The target is a DUF1330 domain-containing protein.

Target sequence: MHLIEILLPLRDADGEAFPAEYYDDLAQHLTDKFGGVTSFLRAPAEGRWHGGGATQREDIAVMEVMARSFDREWWAALKNELTAKFRQEELIVRCQMVELL

Starting nanobody, numbered sequentially along the chain: EVQLLESGGGLVQPGGSLRLSCAASGRTDGIQAMGWFRQAPGKGREFVATIFLLTGIAYYGDSVKGRFTISRDNSKNTAYLQMNSLRAEDTAVYYCAAGKEYSKDWDDPSGWDYWGQGTQVTVSS

Here is the predicted structure of the unmutated complex.
Amino acid sequence: MHLIEILLPLRDADGEAFPAEYYDDLAQHLTDKFGGVTSFLRAPAEGRWHGGGATQREDIAVMEVMARSFDREWWAALKNELTAKFRQEELIVRCQMVELL
Amino acid sequence: EVQLLESGGGLVQPGGSLRLSCAASGRTDGIQAMGWFRQAPGKGREFVATIFLLTGIAYYGDSVKGRFTISRDNSKNTAYLQMNSLRAEDTAVYYCAAGKEYSKDWDDPSGWDYWGQGTQVTVSS
């Protein structure tokens, strides 16, 4: 099984929240394609030991998908679409292998 | 230089259905999205639907959600708009659009690079 995580900002560069529809529509598409999605808020972690600046990151939304296969082309396209939609330089989309017990 | 050719418009009774097609030709490499806009007489272009070609993810204008479905066939460089439960207010010229860059403005005409010449849809009792 593959665990895919999508890290999304809650606010744009001006501090304005993105429309709730952005998250709801994405969650619906992922549910339709993969059978389910888990979404949650994550508080920013503080940097320790390294990292120079002590800049705190805003809270983020994380969407989590479990999939039997990992279509790299499809996920790369989704990352590009979301990067533009959320006006980011680059969104984080990451994948790891997991076992279901 | 991308050319877009719409087809499938016509006259239909209220409650009826039509299926529009938009075939892209020319230098179609790199088209990321295709979409539909419509323009009734005396009004601006209204967003109808967008589909992102690689992911297949689609978005709809509020006035058409639940009634219209956009789809694509990448092997034919073609987008389709299935229009069900048509109403008189759906009467308009329907324009196909295509874009080569991802844009947050996919629901606004300024976010698109290429346009078709339009196909007339008339819903009349």

Every structure and outcome here is a computed prediction, and none comes from a measurement.

## Variant 1: F52M and T55L

What happens when F52M and T55L put two aliphatic side chains into the binder's CDR2 loop?

Result: Computed binding goes down. In the starting design, Phe52 rests against the target's Glu81, while Thr55 sits among its Trp74, Ala77, Leu78 and Glu81 and hydrogen-bonds to that glutamate. Leucine has no hydroxyl for this bond, a possible cost, but the variant cannot be placed reliably on the target. Neither replacement is kept.

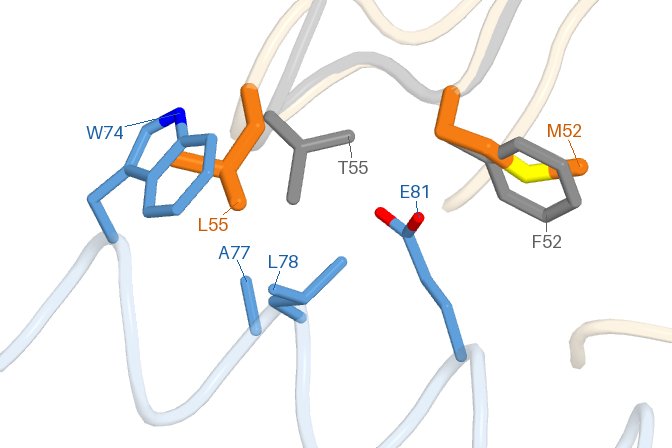
T55L and F52M laid onto the earlier pose near target Trp74, Ala77, Leu78 and Glu81, with old side chains gray, new ones orange and target residues blue. Dashes in these pictures mark polar contacts in a single prediction; a bond that most other predictions lack is treated as absent in the text.

## Variant 2: L54I and I57L

Does exchanging leucine and isoleucine in CDR2, through L54I and I57L, make a difference?

Result: Computed binding goes up, making this the best design so far. Leu54 touched the target's Ala77, and Ile54 reaches Trp74 as well. Leu57 keeps the contact with target His29, which gains a backbone hydrogen bond from binder Thr55. Moving the branch points may fit these hydrophobic side chains more closely to the target's helices.

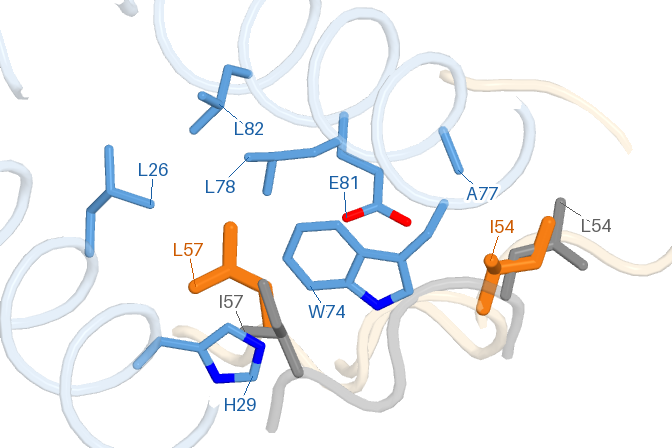
I57L and L54I with nearby target residues, including His29, Trp74, Ala77 and Glu81.

## Variant 3: T55W and S103W

How do two tryptophans fare, T55W in CDR2 and S103W in CDR3?

Result: Computed binding goes down sharply, and both are discarded. Ser103 only grazes the target's Ala84, whereas Thr55 is surrounded by target side chains. A large indole at 55 would plausibly crowd them and forfeit the hydroxyl's bond to Glu81, although no dependable model of the complex confirms this.

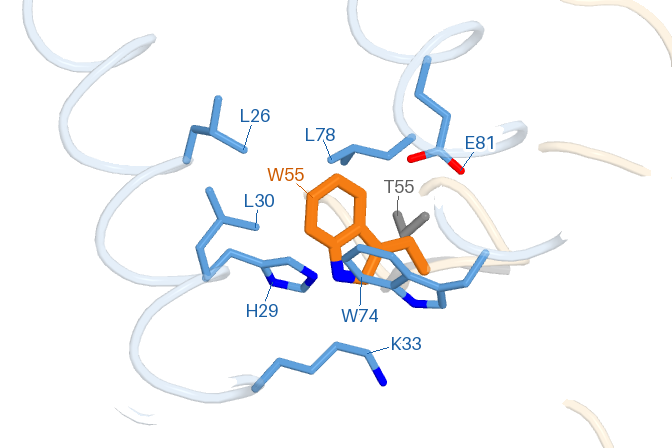
T55W laid onto the earlier pose among target residues including His29, Trp74, Leu78 and Glu81.

## Variant 4: I54K and K104R

What comes of adding a positive charge to CDR2 with I54K and reshaping one in CDR3 with K104R?

Result: Computed binding holds about steady, so the best design so far stands. Lys54 gives up the target's Trp74, keeps Ala77 and forms a salt bridge with Glu73. Arg104 retains the hydrogen bonds to target Arg87 and Gln88, but merely touches Glu89, where lysine made a salt bridge. The gains and losses may cancel.

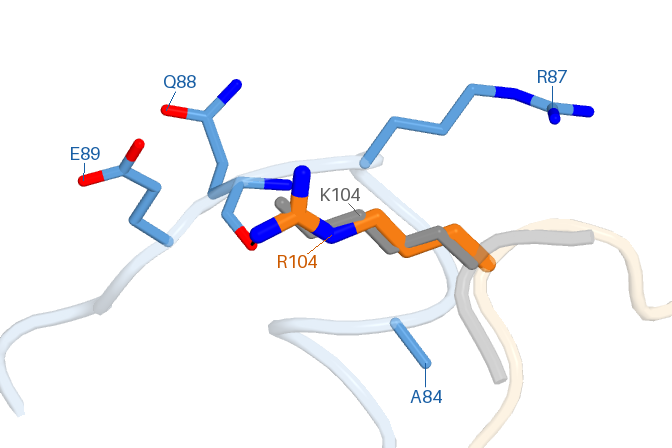
K104R beside target Ala84, Arg87, Gln88 and Glu89.

## Variant 5: G56P and A58M

How does CDR2 respond to G56P and A58M?

Result: Computed binding goes down a long way, and the pair is dropped. Gly56 just brushes the target's His29, Ala58 has no lasting contact, and the variant yields no trustworthy pose, so contacts explain little. Glycine allows backbone angles that proline forbids, and the loop may need those angles to position the neighboring Thr55.

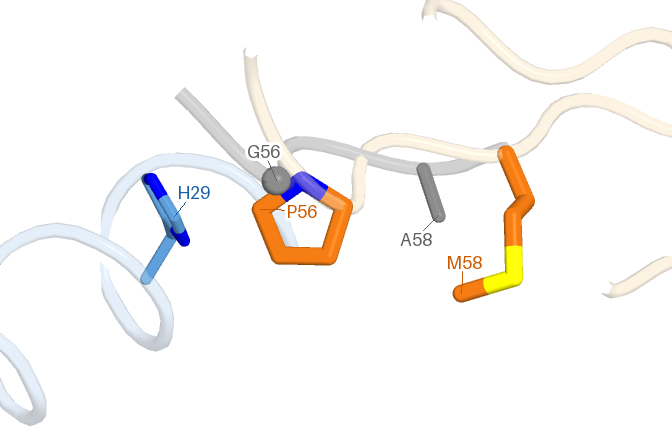
G56P and A58M near target His29.

## Variant 6: F52Y and K104P

What if F52Y adds a hydroxyl in CDR2 while K104P puts a proline in CDR3?

Result: Computed binding goes up, and both replacements carry forward. Tyr52 lies against the target's Glu81 as phenylalanine did. Pro104 loses lysine's hydrogen bonds and salt bridge, and instead nestles against target Ala84 and Arg87. Elsewhere, binder Tyr59 regains the starting design's hydrogen bond to target Lys85, and binder Asp62 is no longer close to the like charge of target Glu21. A stiffer loop or better overall seating could outweigh the lost polar contacts.

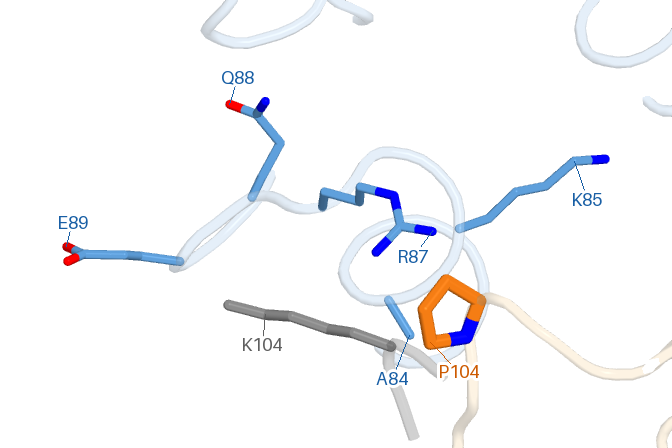
K104P with target Ala84, Lys85, Arg87, Gln88 and Glu89.

## Variant 7: Y59R and D105Y

Where do Y59R in CDR2 and D105Y in CDR3 take the design?

Result: They send computed binding steeply down, and neither stays. Tyr59 both leans on and hydrogen-bonds to the target's Lys85, while Asp105 has no regular partner there. Arginine at 59 would bring a positive charge near that lysine. Repulsion is a reasonable guess, though the variant's placement is too uncertain to show it.

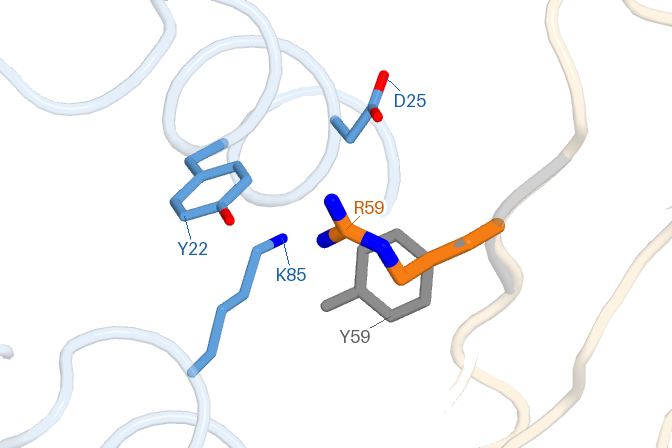
Y59R laid onto the earlier pose near target Tyr22, Asp25 and Lys85.

## Variant 8: G56E and D105A

What follows when G56E adds an acid to CDR2 and D105A removes one from CDR3?

Result: Computed binding is essentially unchanged, and the variant is not adopted. Glu56 skims the target's His29 as glycine did, and position 105 still makes no stable contact. Binder Thr55 loses a backbone hydrogen bond to target Trp74, and binder Pro104 loses touch with Arg87, at little apparent net cost. Glycine is thus dispensable at 56, so the earlier drop more likely reflects proline's particular restrictions or the methionine at 58.

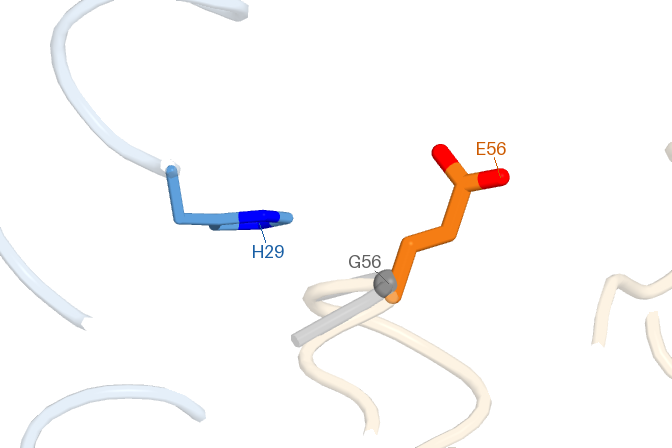
G56E next to target His29.

## Variant 9: Y52T and I54N

How do small polar side chains perform in CDR2, with Y52T and I54N?

Result: Computed binding goes far down, so both are set aside. Tyr52 covers part of the target's Glu81, and Ile54 meets its Trp74 and Ala77. Threonine and asparagine offer less nonpolar surface for those contacts, which may be the cause. No convincing pose emerges to show what they do instead.

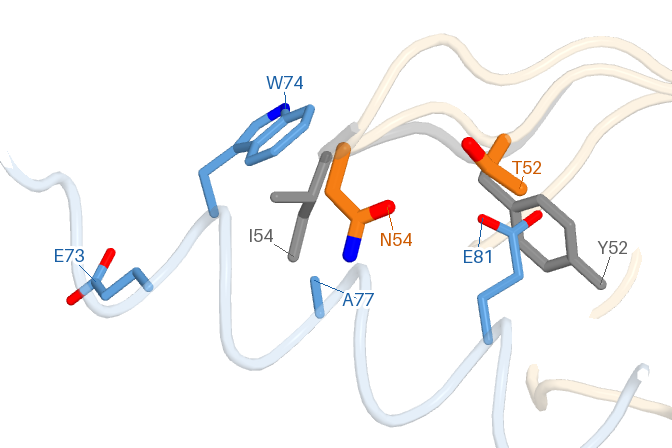
I54N and Y52T with target Glu73, Trp74, Ala77 and Glu81.

## Variant 10: L57A and Y102F

What is the effect of trimming two side chains, with L57A in CDR2 and Y102F in CDR3?

Result: Computed binding goes down heavily, and the best design so far is retained. Leu57 presses against the target's His29, and Tyr102 against its Asn80 and Glu81. Alanine may be too short to reach the histidine, while phenylalanine keeps the ring but lacks the hydroxyl. Either loss could matter, and the variant's contacts cannot be read with confidence.

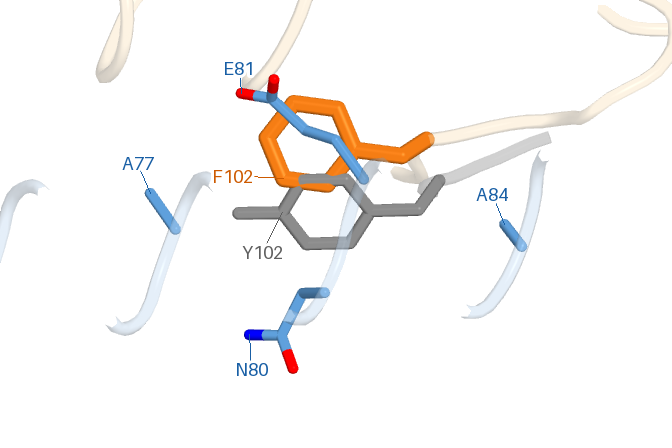
Y102F laid onto the earlier pose beside target Ala77, Asn80, Glu81 and Ala84.

## Variant 11: Y102K and P104Y

What if CDR3 carries its tyrosine further along, through Y102K and P104Y?

Result: This moves computed binding down, and the replacements are left behind. Lys102 maintains none of tyrosine's contacts with the target's Asn80 and Glu81. Tyr104 only glances off target Ala84, where proline sat against both Ala84 and Arg87. A flexible lysine seems a poor substitute for a flat ring, and the new ring does not appear to compensate.

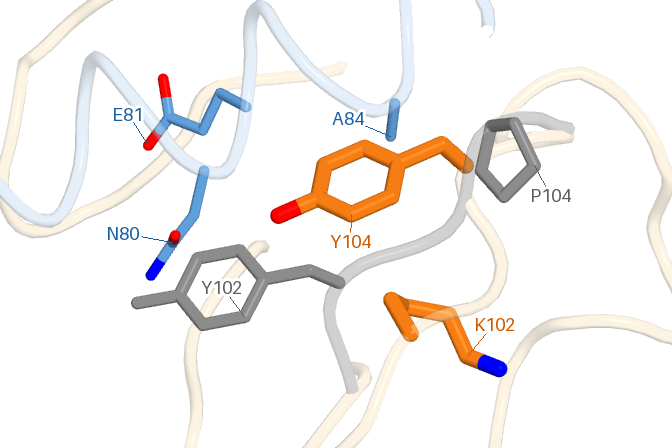
Y102K and P104Y near target Asn80, Glu81 and Ala84, with the old binder laid onto the new pose.

## Variant 12: D29S and Q32K

What do D29S and Q32K do in the binder's CDR1 loop?

Result: With this pair, computed binding goes up, giving a new best design so far. Neither position touches the target consistently before or after, so direct contacts do not explain the gain. Both replacements make the binder more positive, which might suit the acidic residues around the site, though an effect on loop shape is also possible.

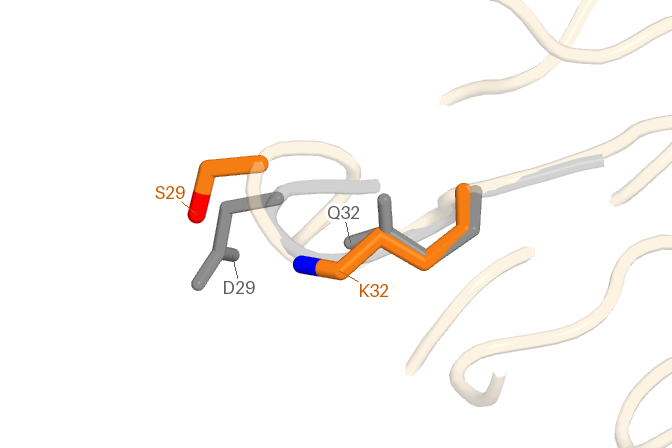
D29S and Q32K, with no target residue close enough to be drawn.

## Variant 13: I54D and K100A

How does the design respond to I54D in CDR2 together with K100A in CDR3?

Result: Computed binding goes down markedly, and neither is kept. Ile54 here spans the target's Glu73, Trp74 and Ala77, but Asp54 touches only Ala77. Binder Pro104 also loses target Ala84. Aspartate probably suits neither the tryptophan ring nor the nearby glutamate. Position 100 has no persistent contact in either form, though losing its positive charge may contribute.

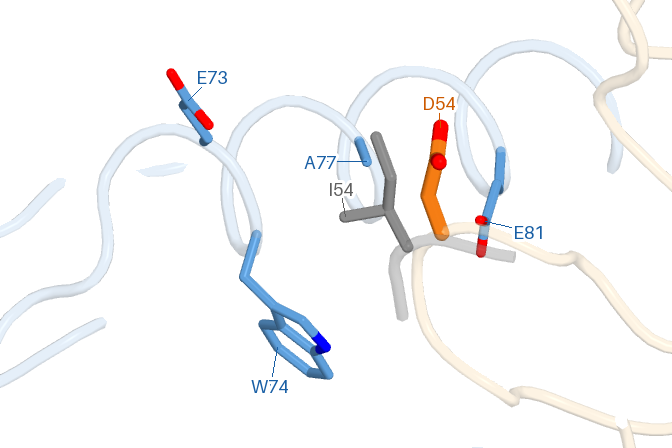
I54D among target Glu73, Trp74, Ala77 and Glu81.

## Variant 14: L57R and P104Y

What happens with larger side chains in CDR2 and CDR3, from L57R and P104Y?

Result: Computed binding goes down by a wide margin, and the variant is dropped. It gives up the leucine against the target's His29 and the proline against its Ala84 and Arg87, and no reliable pose shows what takes their place. Both variants containing Tyr104 lose ground, which hints at a poor fit there, but each also changes another contact residue.

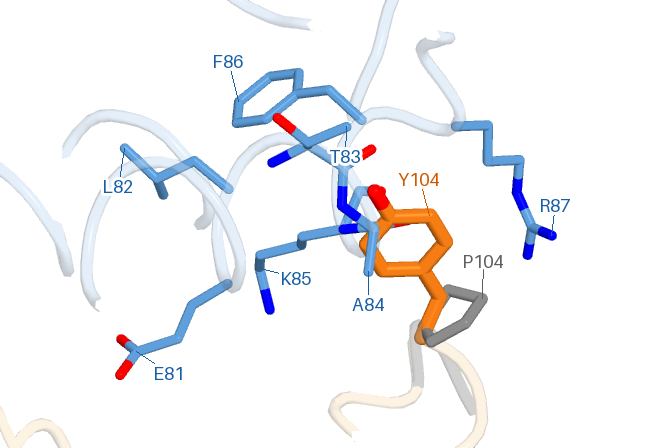
P104Y laid onto the earlier pose near target residues including Ala84, Lys85 and Arg87.

## Variant 15: T55H and Y102N

How do other polar groups compare when T55H in CDR2 is paired with Y102N in CDR3?

Result: Computed binding goes down greatly, leaving the best design so far in place. His55 keeps threonine's packing partners and backbone hydrogen bonds but lacks its bond to the target's Glu81. Asn102 still touches Glu81 but loses Asn80. Binder Leu57 picks up target Leu26, while binder Ile54 slips off Trp74. The missing hydrogen bond and the missing tyrosine ring are both plausible causes.

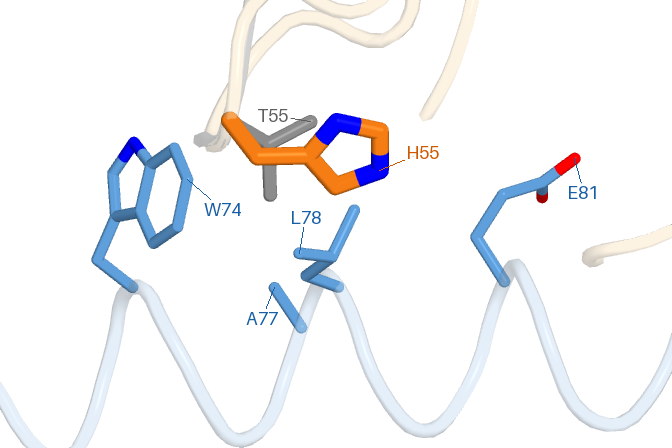
T55H with target Trp74, Ala77, Leu78 and Glu81.

## Variant 16: A58P and W112Y

What comes of a proline in CDR2, A58P, alongside a smaller aromatic in CDR3, W112Y?

Result: Computed binding goes up, and both are kept. Pro58 lightly brushes the target's His29, where alanine had no stable contact, and binder Leu57 now also reaches target Glu81. Position 112 has no lasting contact either way. Proline may steady CDR2 in a useful shape, but its effect cannot be separated from that of W112Y.

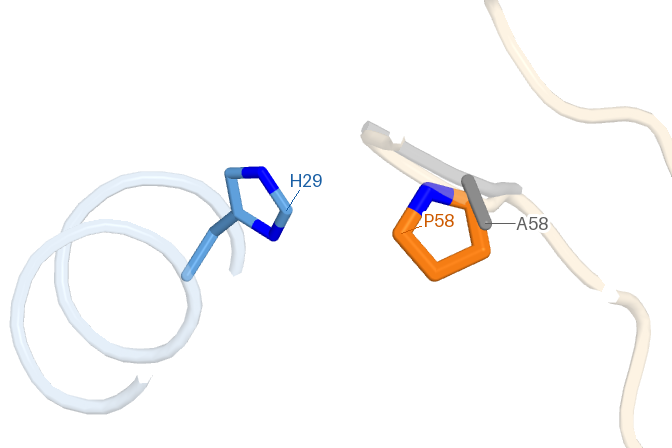
A58P beside target His29.

## What this target wants from a binder

Variant 16 is the best design overall, with computed binding far above that of the start. It carries D29S, Q32K, F52Y, L54I, I57L, A58P, K104P and W112Y, and its interface is predicted with confidence.

Final sequence: EVQLLESGGGLVQPGGSLRLSCAASGRTSGIKAMGWFRQAPGKGREFVATIYLITGLPYYGDSVKGRFTISRDNSKNTAYLQMNSLRAEDTAVYYCAAGKEYSPDWDDPSGYDYWGQGTQVTVSS

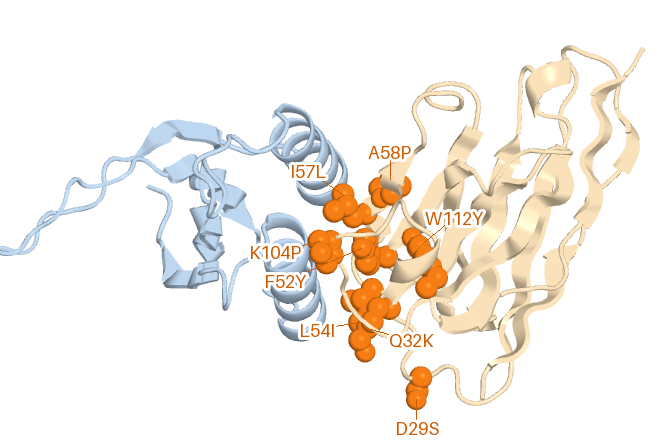
The whole final complex, with the target pale blue, the binder pale orange and side chains that differ from the start as orange spheres.

The predictions favor an interface centered on CDR2. Binder position 55 suits a small hydrogen-bonding side chain: threonine fits among the target's Trp74, Ala77, Leu78 and Glu81, bonding to Glu81 with its hydroxyl and to His29 and Trp74 with its backbone. Branched hydrophobic residues flank it, Ile54 against target Glu73, Trp74 and Ala77, and Leu57 against His29 and Glu81.

Around this core, the models favor tyrosines on the binder: Tyr52 on target Glu81, Tyr102 on Asn80 and Glu81, and Tyr59 hydrogen-bonded to Lys85. The binder's compact Pro104 covers target Ala84 and Arg87. A more positive CDR1 and a proline at 58 also accompany predicted gains.

The predictions argue against bulk at binder position 55, proline at 56, short polar or acidic residues at 54, alanine or arginine at 57, and tyrosine at 104. They also disfavor losing the ring at 52 or replacing the tyrosines at 59 and 102. Because the replacements all come in pairs, each of these preferences remains an inference.